Interviewer: A phenylalanine sits on a target loop, right after a proline and beside a helix dotted with serines. The protein is a response regulator transcription factor from Pseudomonadota, possibly just one domain of it.

The target sequence is MTCLICVVDDDASFRSAITSLLHSIGYTVAAFGSAEEFLDSGRVADTACLISDVQMSGMNGFELQTRLRENGQQLPIIFVAASPGEKAREQAVRSGALAFLGKPFSEDKLMSLLDQVDRDLRSG

The starting 63-residue minibinder is SPPVSEKEAQYLAVMSKELIEKRPRPMLERILAMLQADKARADTQAGADILQRSIDKTLARLA

Folding the sequences together gives this model.
């Protein structure tokens, strides 16, 4: 596996858990505690899929998506949220995100999405 | 490596459950190795117990 998954979430326990899991199943993972840290990381161009919390202090997940688009970056994004509401789900759909998942989530859905991203990259 | 908190152990148990139930042996061996390494770094007995239950389920599938 050479696919880089980036995680942006201010919950350190969630970052650690998802990093351990994704590493164990063969993904390369870089995790960041804020949207700003991700944008400043130098990893944006190499990111195959971004998993981003929606609700963060500072720049939130939707603002991060907007910033990426303004910079010409069109990467697949999966949004996650601890207390997802109907309006946030509607906004994620309008934004063109790959998915919107509650935390904690069934990882079968996440793995299916990441498997599809990985297959799409390999097929070209 | 930083210690594994009880909250992290809870996330791991939830996020690995369906993979432990559904994925083939090569994936289960990777998940087992991760769970065992993370349990060794658990900072509470409650977190270690959570991960041990996931380990036991994985071992049962590998048996």
């Amino acid at each position: 596996m050479t696919c880089l998954i980036c995680v942006v979430d201010d919950d350190a326990s969630f970052r650690s858990a998802i990093t351990s899991l994704l590493h164990s199943i063969g993904y390369t993972v870089a995790a960041f505690g804020s949207a700003e840290e991700f944008l400043d990381s130098g990893r944006v161009a190499d990111t195959a899929c971004l998993i981003s919390d929606v609700q963060m202090s500072g720049m939130n997940g939707f603002e991060l998506q907007t910033r990426l688009r303004e910079n010409g970056q069109q990467l697949p994004i999966i949004f996650v949220a601890a207390s997802p509401g109907e309006k946030a789900r509607e906004q994620a759909v309008r934004s063109g995100a790959l998915a919107f998942l509650g935390k904690p989530f069934s990882e079968d859905k996440l793995m299916s999405l990441l498997d599809q991203v990985d297959r799409d990259l390999r097929s070209g | 490596s930083p210690p594994v908190s009880e909250k992290e152990a809870q996330y791991l148990a939830v996020m690995s459950k369906e993979l432990i139930e559904k994925r083939p042996r090569p994936m289960l061996e990777r998940i087992l190795a991760m769970l065992q390494a993370d349990k060794a770094r658990a900072d509470t007995q409650a977190g270690a117990d959570i991960l041990q239950r996931s380990i036991d389920k994985t071992l049962a599938r590998l048996a």

How do they meet?

Designer: The binder's first helix lies across the target's Ser13 to Leu21 stretch and the loop bearing Pro104 and Phe105. Its second helix reaches target Ser20, Ser24 and Ile25. All structures and outcomes here are computed, with no experimental check.

Interviewer: The first round's claim is that the replacement Y11W would impair recognition of the target. True?

Designer: True, predicted recognition is severely impaired. Binder Tyr11, on the first helix, hydrogen-bonds to target Asp11 and nestles against Ser13, Phe14, Ala17 and Pro104. With tryptophan, no reliable binding arrangement emerges. The tyrosine's particular shape and hydroxyl probably matter.

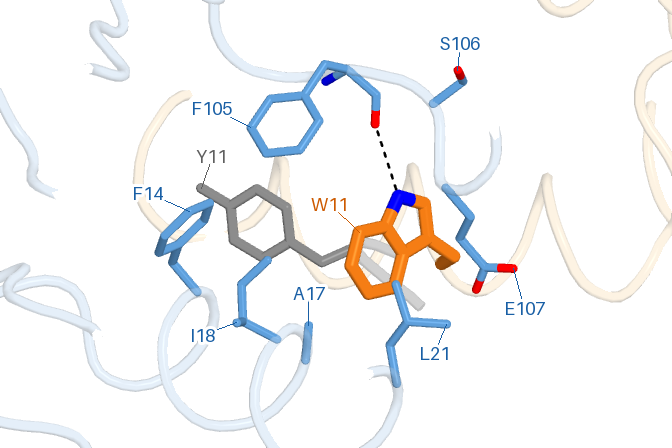
Y11W near target Phe14, Ala17 and Phe105, with the old side chain gray, the new one orange and target residues blue. In every panel, a dashed line is a polar contact in that particular model; the text counts only contacts that most of the models share.

Interviewer: How does R30I alter the interaction?

Designer: It is greatly diminished in the prediction. Binder Arg30, on the second helix, rests against target Ser24, and the isoleucine variant has no dependable placement. That modest contact doesn't explain so large a drop.

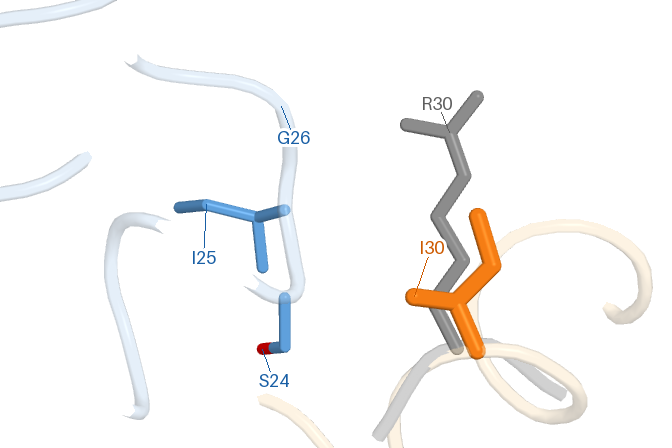
R30I laid onto the earlier design's pose, near target Ser24, Ile25 and Gly26.

Interviewer: Is R30P favourable or unfavourable for binding?

Designer: Neither; it is predicted to be neutral. Proline only grazes target Ser24, and binder Met27 loses its packing against target Ile25. Arginine is evidently dispensable, though it is unclear why a helix tolerates proline here. The starting design remains the current lead.

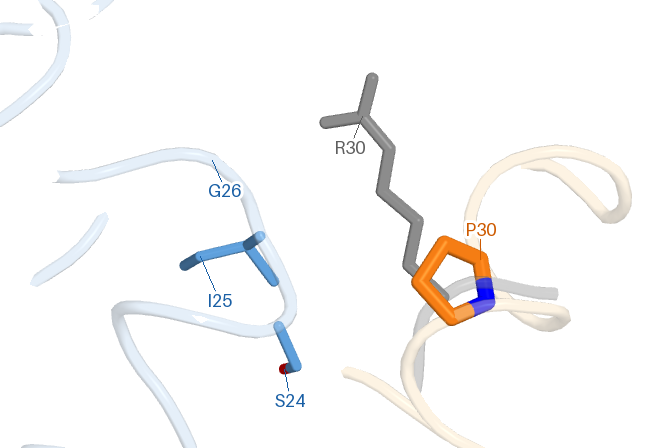
R30P beside target Ser24, Ile25 and Gly26.

Interviewer: If the binder carried E18R, would binding get stronger?

Designer: No, predicted binding stays about the same. Binder Glu18, on the first helix, hydrogen-bonds to target Ser106 and the backbone of Glu107 and Asp108, but sits near their negative charges. Arginine keeps only the packing against Asp108. Lost bonds and relieved repulsion may cancel.

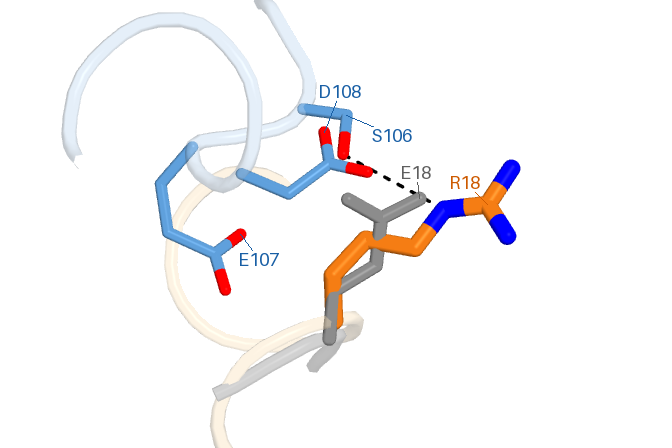
E18R beside target Ser106, Glu107 and Asp108.

Interviewer: What verdict would you give I31R?

Designer: Very unfavourable; predicted binding falls sharply. Binder Ile31 only brushes target Ser24 and Ile25, yet arginine leaves no credible model of the complex. Perhaps isoleucine supports the packing of the binder's own helices, where a charge would fit badly.

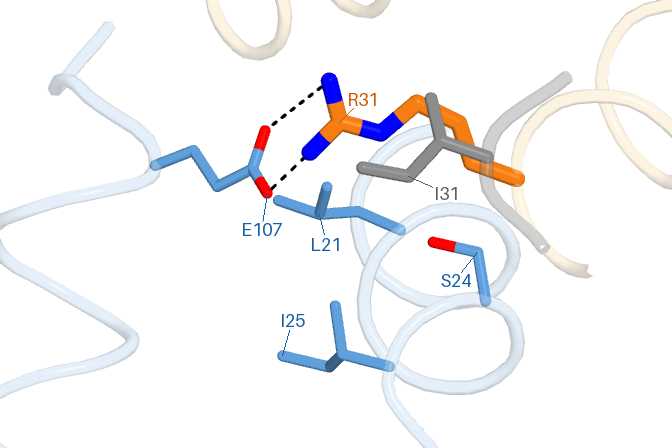
I31R near target Leu21, Ser24, Ile25 and Glu107.

Interviewer: M27L: good idea or bad idea?

Designer: Neither, really. Modelled binding holds steady. On the second helix, leucine lies against target Ile25 as methionine does, and binder Arg30 gains a hydrogen bond to the target's Ser24 backbone. Either greasy side chain seems to serve, so Met27 stays.

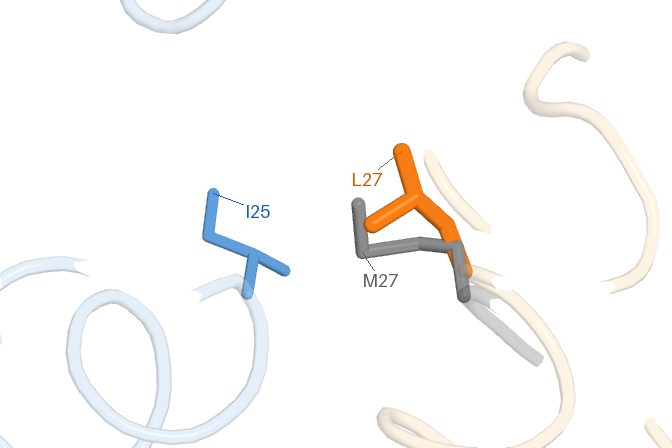
M27L beside target Ile25.

Interviewer: K17Q would impair recognition. True?

Designer: Not true; predicted recognition stays steady. Binder Lys17, on the first helix, hardly reaches target Glu107, and glutamine makes no lasting target contact. This charge seems to contribute little.

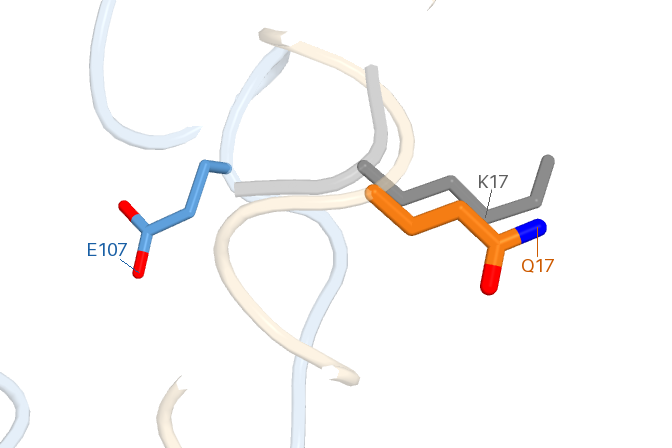
K17Q near target Glu107.

Interviewer: What does R30Y do to the interaction?

Designer: The computed interaction is much diminished. Arginine's contact with target Ser24 gives way to a complex with no trustworthy arrangement. Tyrosine and isoleucine both fare badly while proline passes, so bulky hydrophobic groups may be unwelcome, but the contacts don't settle it.

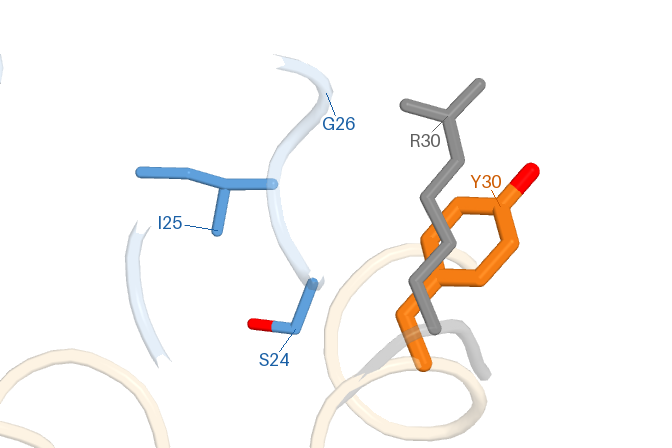
R30Y near target Ser24, Ile25 and Gly26.

Interviewer: Is M27K favourable or unfavourable?

Designer: Strongly unfavourable, by prediction. Methionine leans on target Ile25, whereas lysine scarcely meets it. Since leucine is tolerated, and R30P loses this contact harmlessly, the likely trouble is putting a charge in a hydrophobic spot.

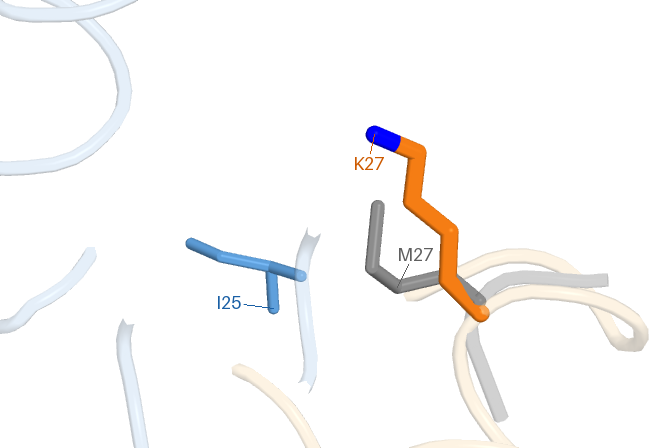
M27K beside target Ile25.

Interviewer: Would Y11M make binding stronger?

Designer: No, it is expected to weaken greatly. Methionine still touches target Ser13 and Phe14, but gives up the Asp11 hydrogen bond and the packing on Ala17 and Pro104. Binder Ser5 also loses its bond to target Ser13, and binder Met15 leaves target Phe105. Tyrosine appears to anchor its neighbours too.

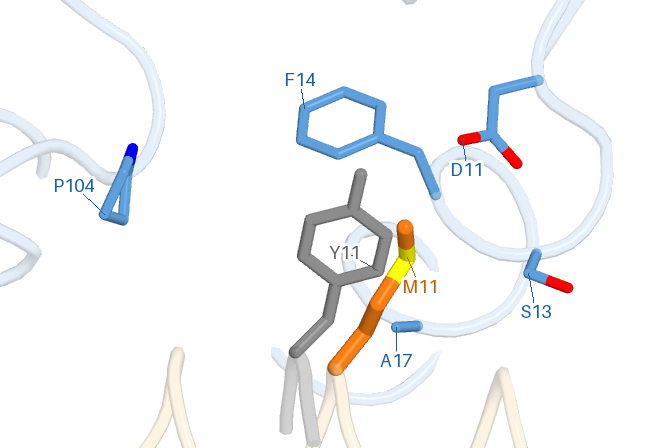
Y11M among target Asp11, Ser13, Phe14, Ala17 and Pro104.

Interviewer: Your verdict on S16T?

Designer: Favourable; predicted binding goes up, and this becomes the current lead. Binder Ser16, on the first helix, skims target Leu21 and Glu107. Threonine skims only Leu21, and binder Arg30 comes off target Ser24. The contacts don't explain the gain, though the extra methyl might improve packing within the binder.

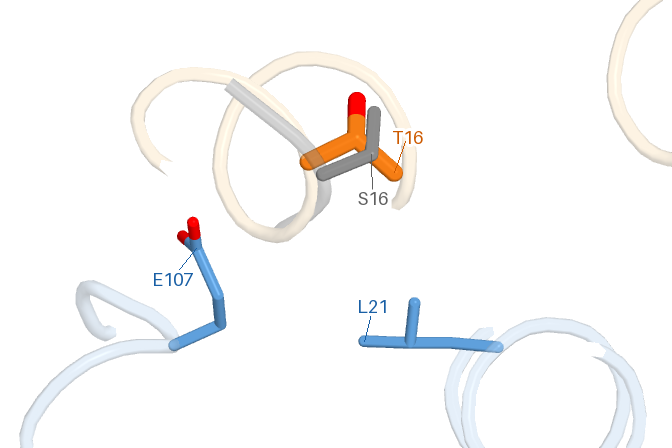
S16T near target Leu21 and Glu107.

Interviewer: Now E18D, on top of that: good idea or bad?

Designer: Neither; computed binding barely moves. The shorter aspartate keeps the hydrogen bond to target Ser106 and the packing against Asp108, and is no longer close to Glu107's like charge. Binder Met15 gains a backbone hydrogen bond with target Glu107. The position looks permissive, and Glu18 stays.

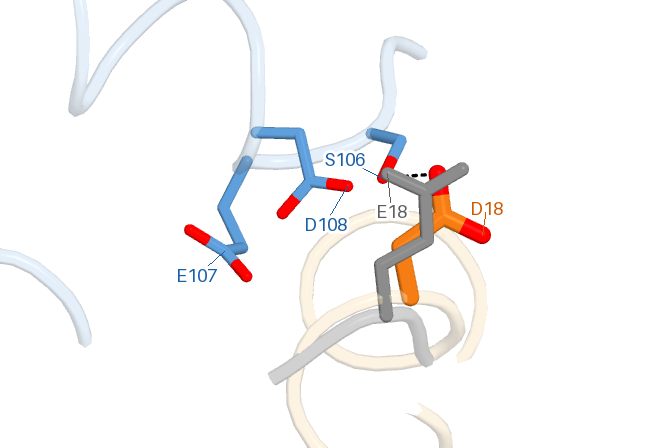
E18D beside target Ser106, Glu107 and Asp108.

Interviewer: E8P would impair recognition. True?

Designer: True, and the predicted damage is large. Binder Glu8 lies against target Ser13, Ser16 and Ala17, while the proline variant finds no convincing fit. Proline lacks both glutamate's polar reach and a backbone amide hydrogen, so it may disturb the first helix as well as the contact.

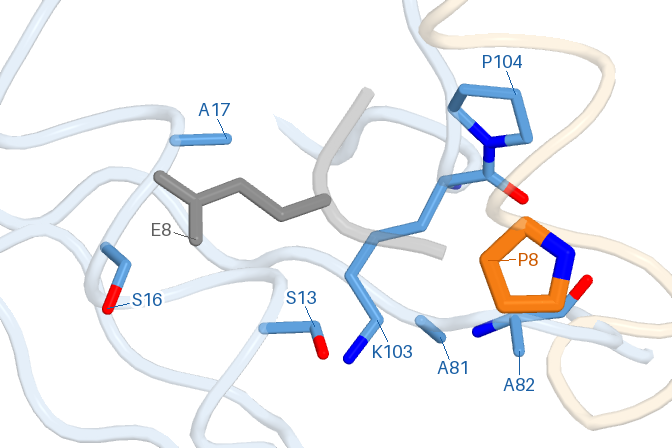
E8P laid onto the earlier design's pose, near target Ser13, Ser16, Ala17 and Pro104.

Interviewer: How does D38K change the interaction?

Designer: The predicted interaction is enhanced, so Lys38 joins Thr16 in the current lead. Binder Asp38, on the second helix, makes only glancing contact with target Ser20 by this stage. Lysine hydrogen-bonds to target Ser16 and Ser20. Binder Glu8 also gains a bond to that Ser16, although binder Met34 leaves target Ser24. Lysine's length probably lets it bridge the serine hydroxyls.

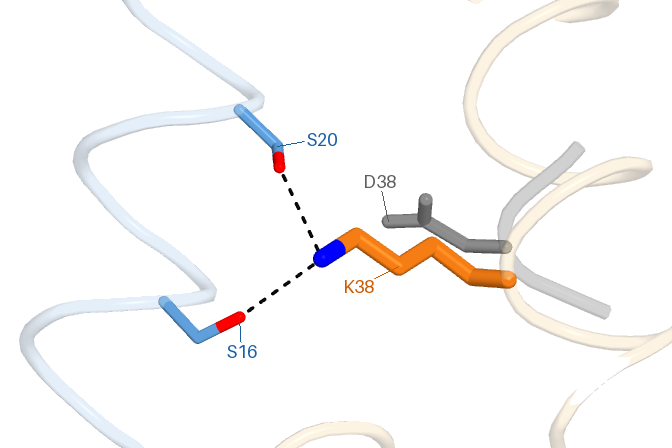
D38K beside target Ser16 and Ser20.

Interviewer: Is K7R favourable or unfavourable?

Designer: Neither; it looks neutral in the prediction. Early in the first helix, arginine reproduces lysine's salt bridge with target Asp11 and its packing against Ser13. The chemistry is much the same, and Lys7 stays.

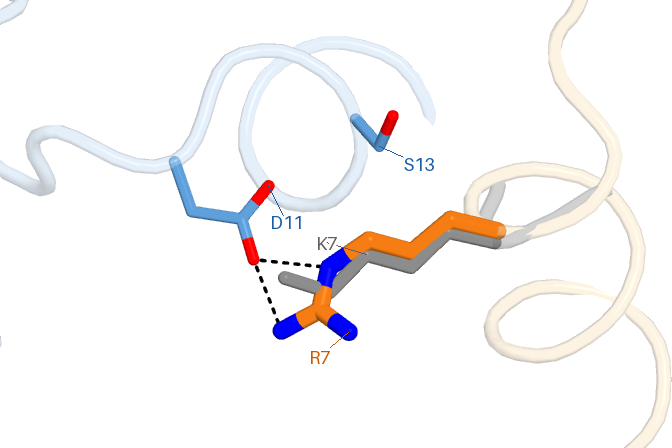
K7R beside target Asp11 and Ser13.

Interviewer: With L12A, would binding get stronger?

Designer: No, it is predicted to weaken. Binder Leu12, on the first helix, covers target Ala17, which alanine can hardly reach. Binder Lys38 also loses its bond to target Ser16. Such a small target side chain probably needs a larger partner to close the gap.

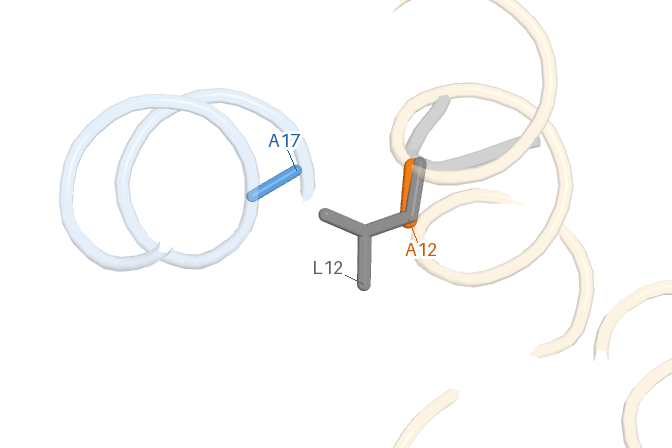
L12A beside target Ala17.

Interviewer: What is the verdict on E8H?

Designer: Very unfavourable; modelled binding goes far down. Histidine keeps glutamate's packing on target Ser13, Ser16 and Ala17, but both position 8 and binder Lys38 lose their bonds to Ser16. Binder Tyr11 shifts from target Pro104 to Ala17. New packing, of binder Met15 on target Phe14 and binder Met34 on target Ser24, doesn't compensate. Glutamate's flexible, acidic side chain seems to suit this polar patch.

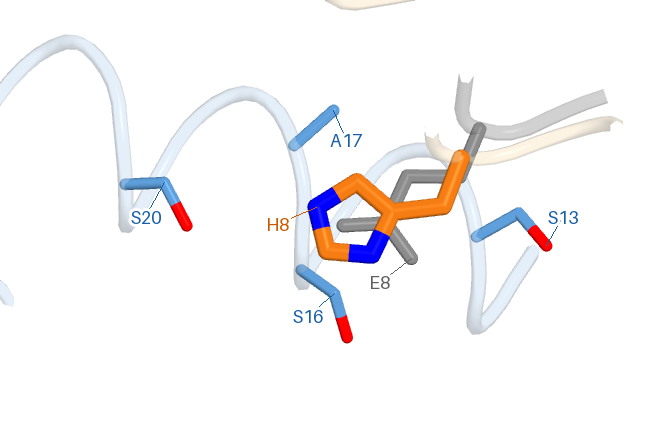
E8H beside target Ser13, Ser16, Ala17 and Ser20.

Interviewer: R23E: good idea or bad?

Designer: Neither, as predicted affinity holds steady. Binder Arg23, in the loop between the helices, forms a salt bridge with target Glu107. Glutamate has no stable target contact, while binder Glu18 gains a backbone hydrogen bond to Glu107. The bridge may be too exposed to water to add much. Arg23 stays.

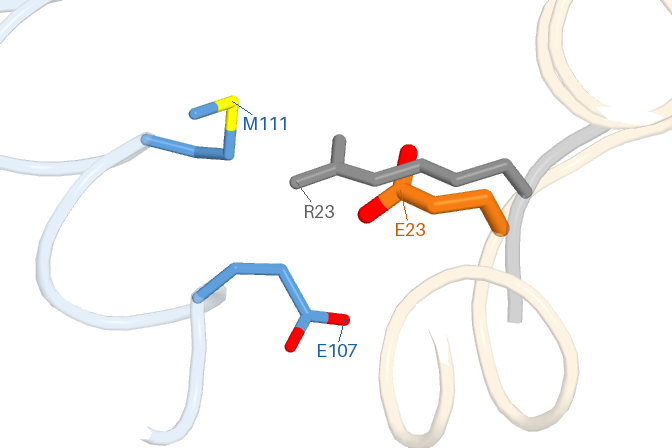
R23E near target Glu107 and Met111.

Interviewer: K7M would impair recognition. True?

Designer: Not true; computed recognition is about unchanged. Methionine gives up the salt bridge with target Asp11 but still rests against Ser13. Lysine, arginine and methionine all offer a long chain, which may count for more here than charge. The current lead stands.

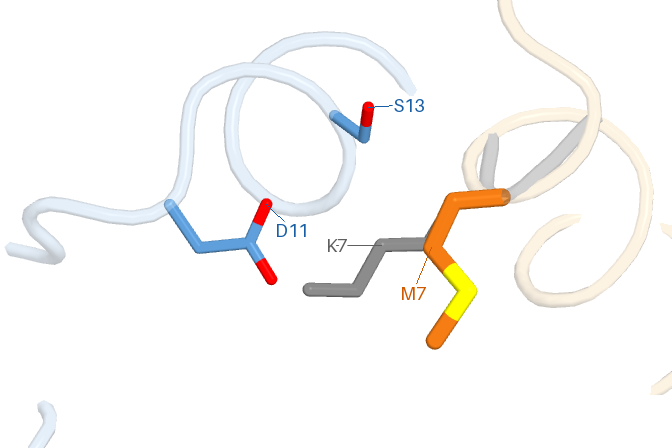
K7M beside target Asp11 and Ser13.

Interviewer: Which design comes out best overall?

Designer: The one carrying S16T+D38K. It is predicted to bind far better than the start, with a confidently modelled interface.

Its sequence is SPPVSEKEAQYLAVMTKELIEKRPRPMLERILAMLQAKKARADTQAGADILQRSIDKTLARLA

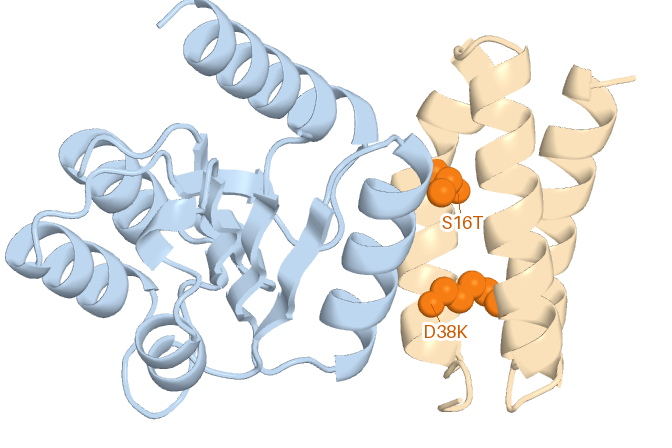
The final complex, with the target pale blue, the binder pale orange and the S16T+D38K side chains as orange spheres.

Interviewer: So what does this target want from a binder?

Designer: The predictions favor a first helix anchored by Tyr11, its hydroxyl bonded to target Asp11 and its ring against Phe14 and Pro104. Around it, they favor glutamate at binder position 8 and lysine at 38 for the target's serines, leucine at 12 over target Ala17, and threonine at 16. Binder Met15 also packs against target Ala17, Ile18, Leu21 and Phe105, though no round replaces it.

On the second helix, they favor methionine or leucine at 27, facing target Ile25, and keeping isoleucine at 31. Charges at binder positions 7, 17, 18 and 23 look negotiable, even where they form salt bridges.

They argue against tryptophan or methionine at binder position 11, proline or histidine at 8, alanine at 12, isoleucine or tyrosine at 30, and a positive charge at 27 or 31.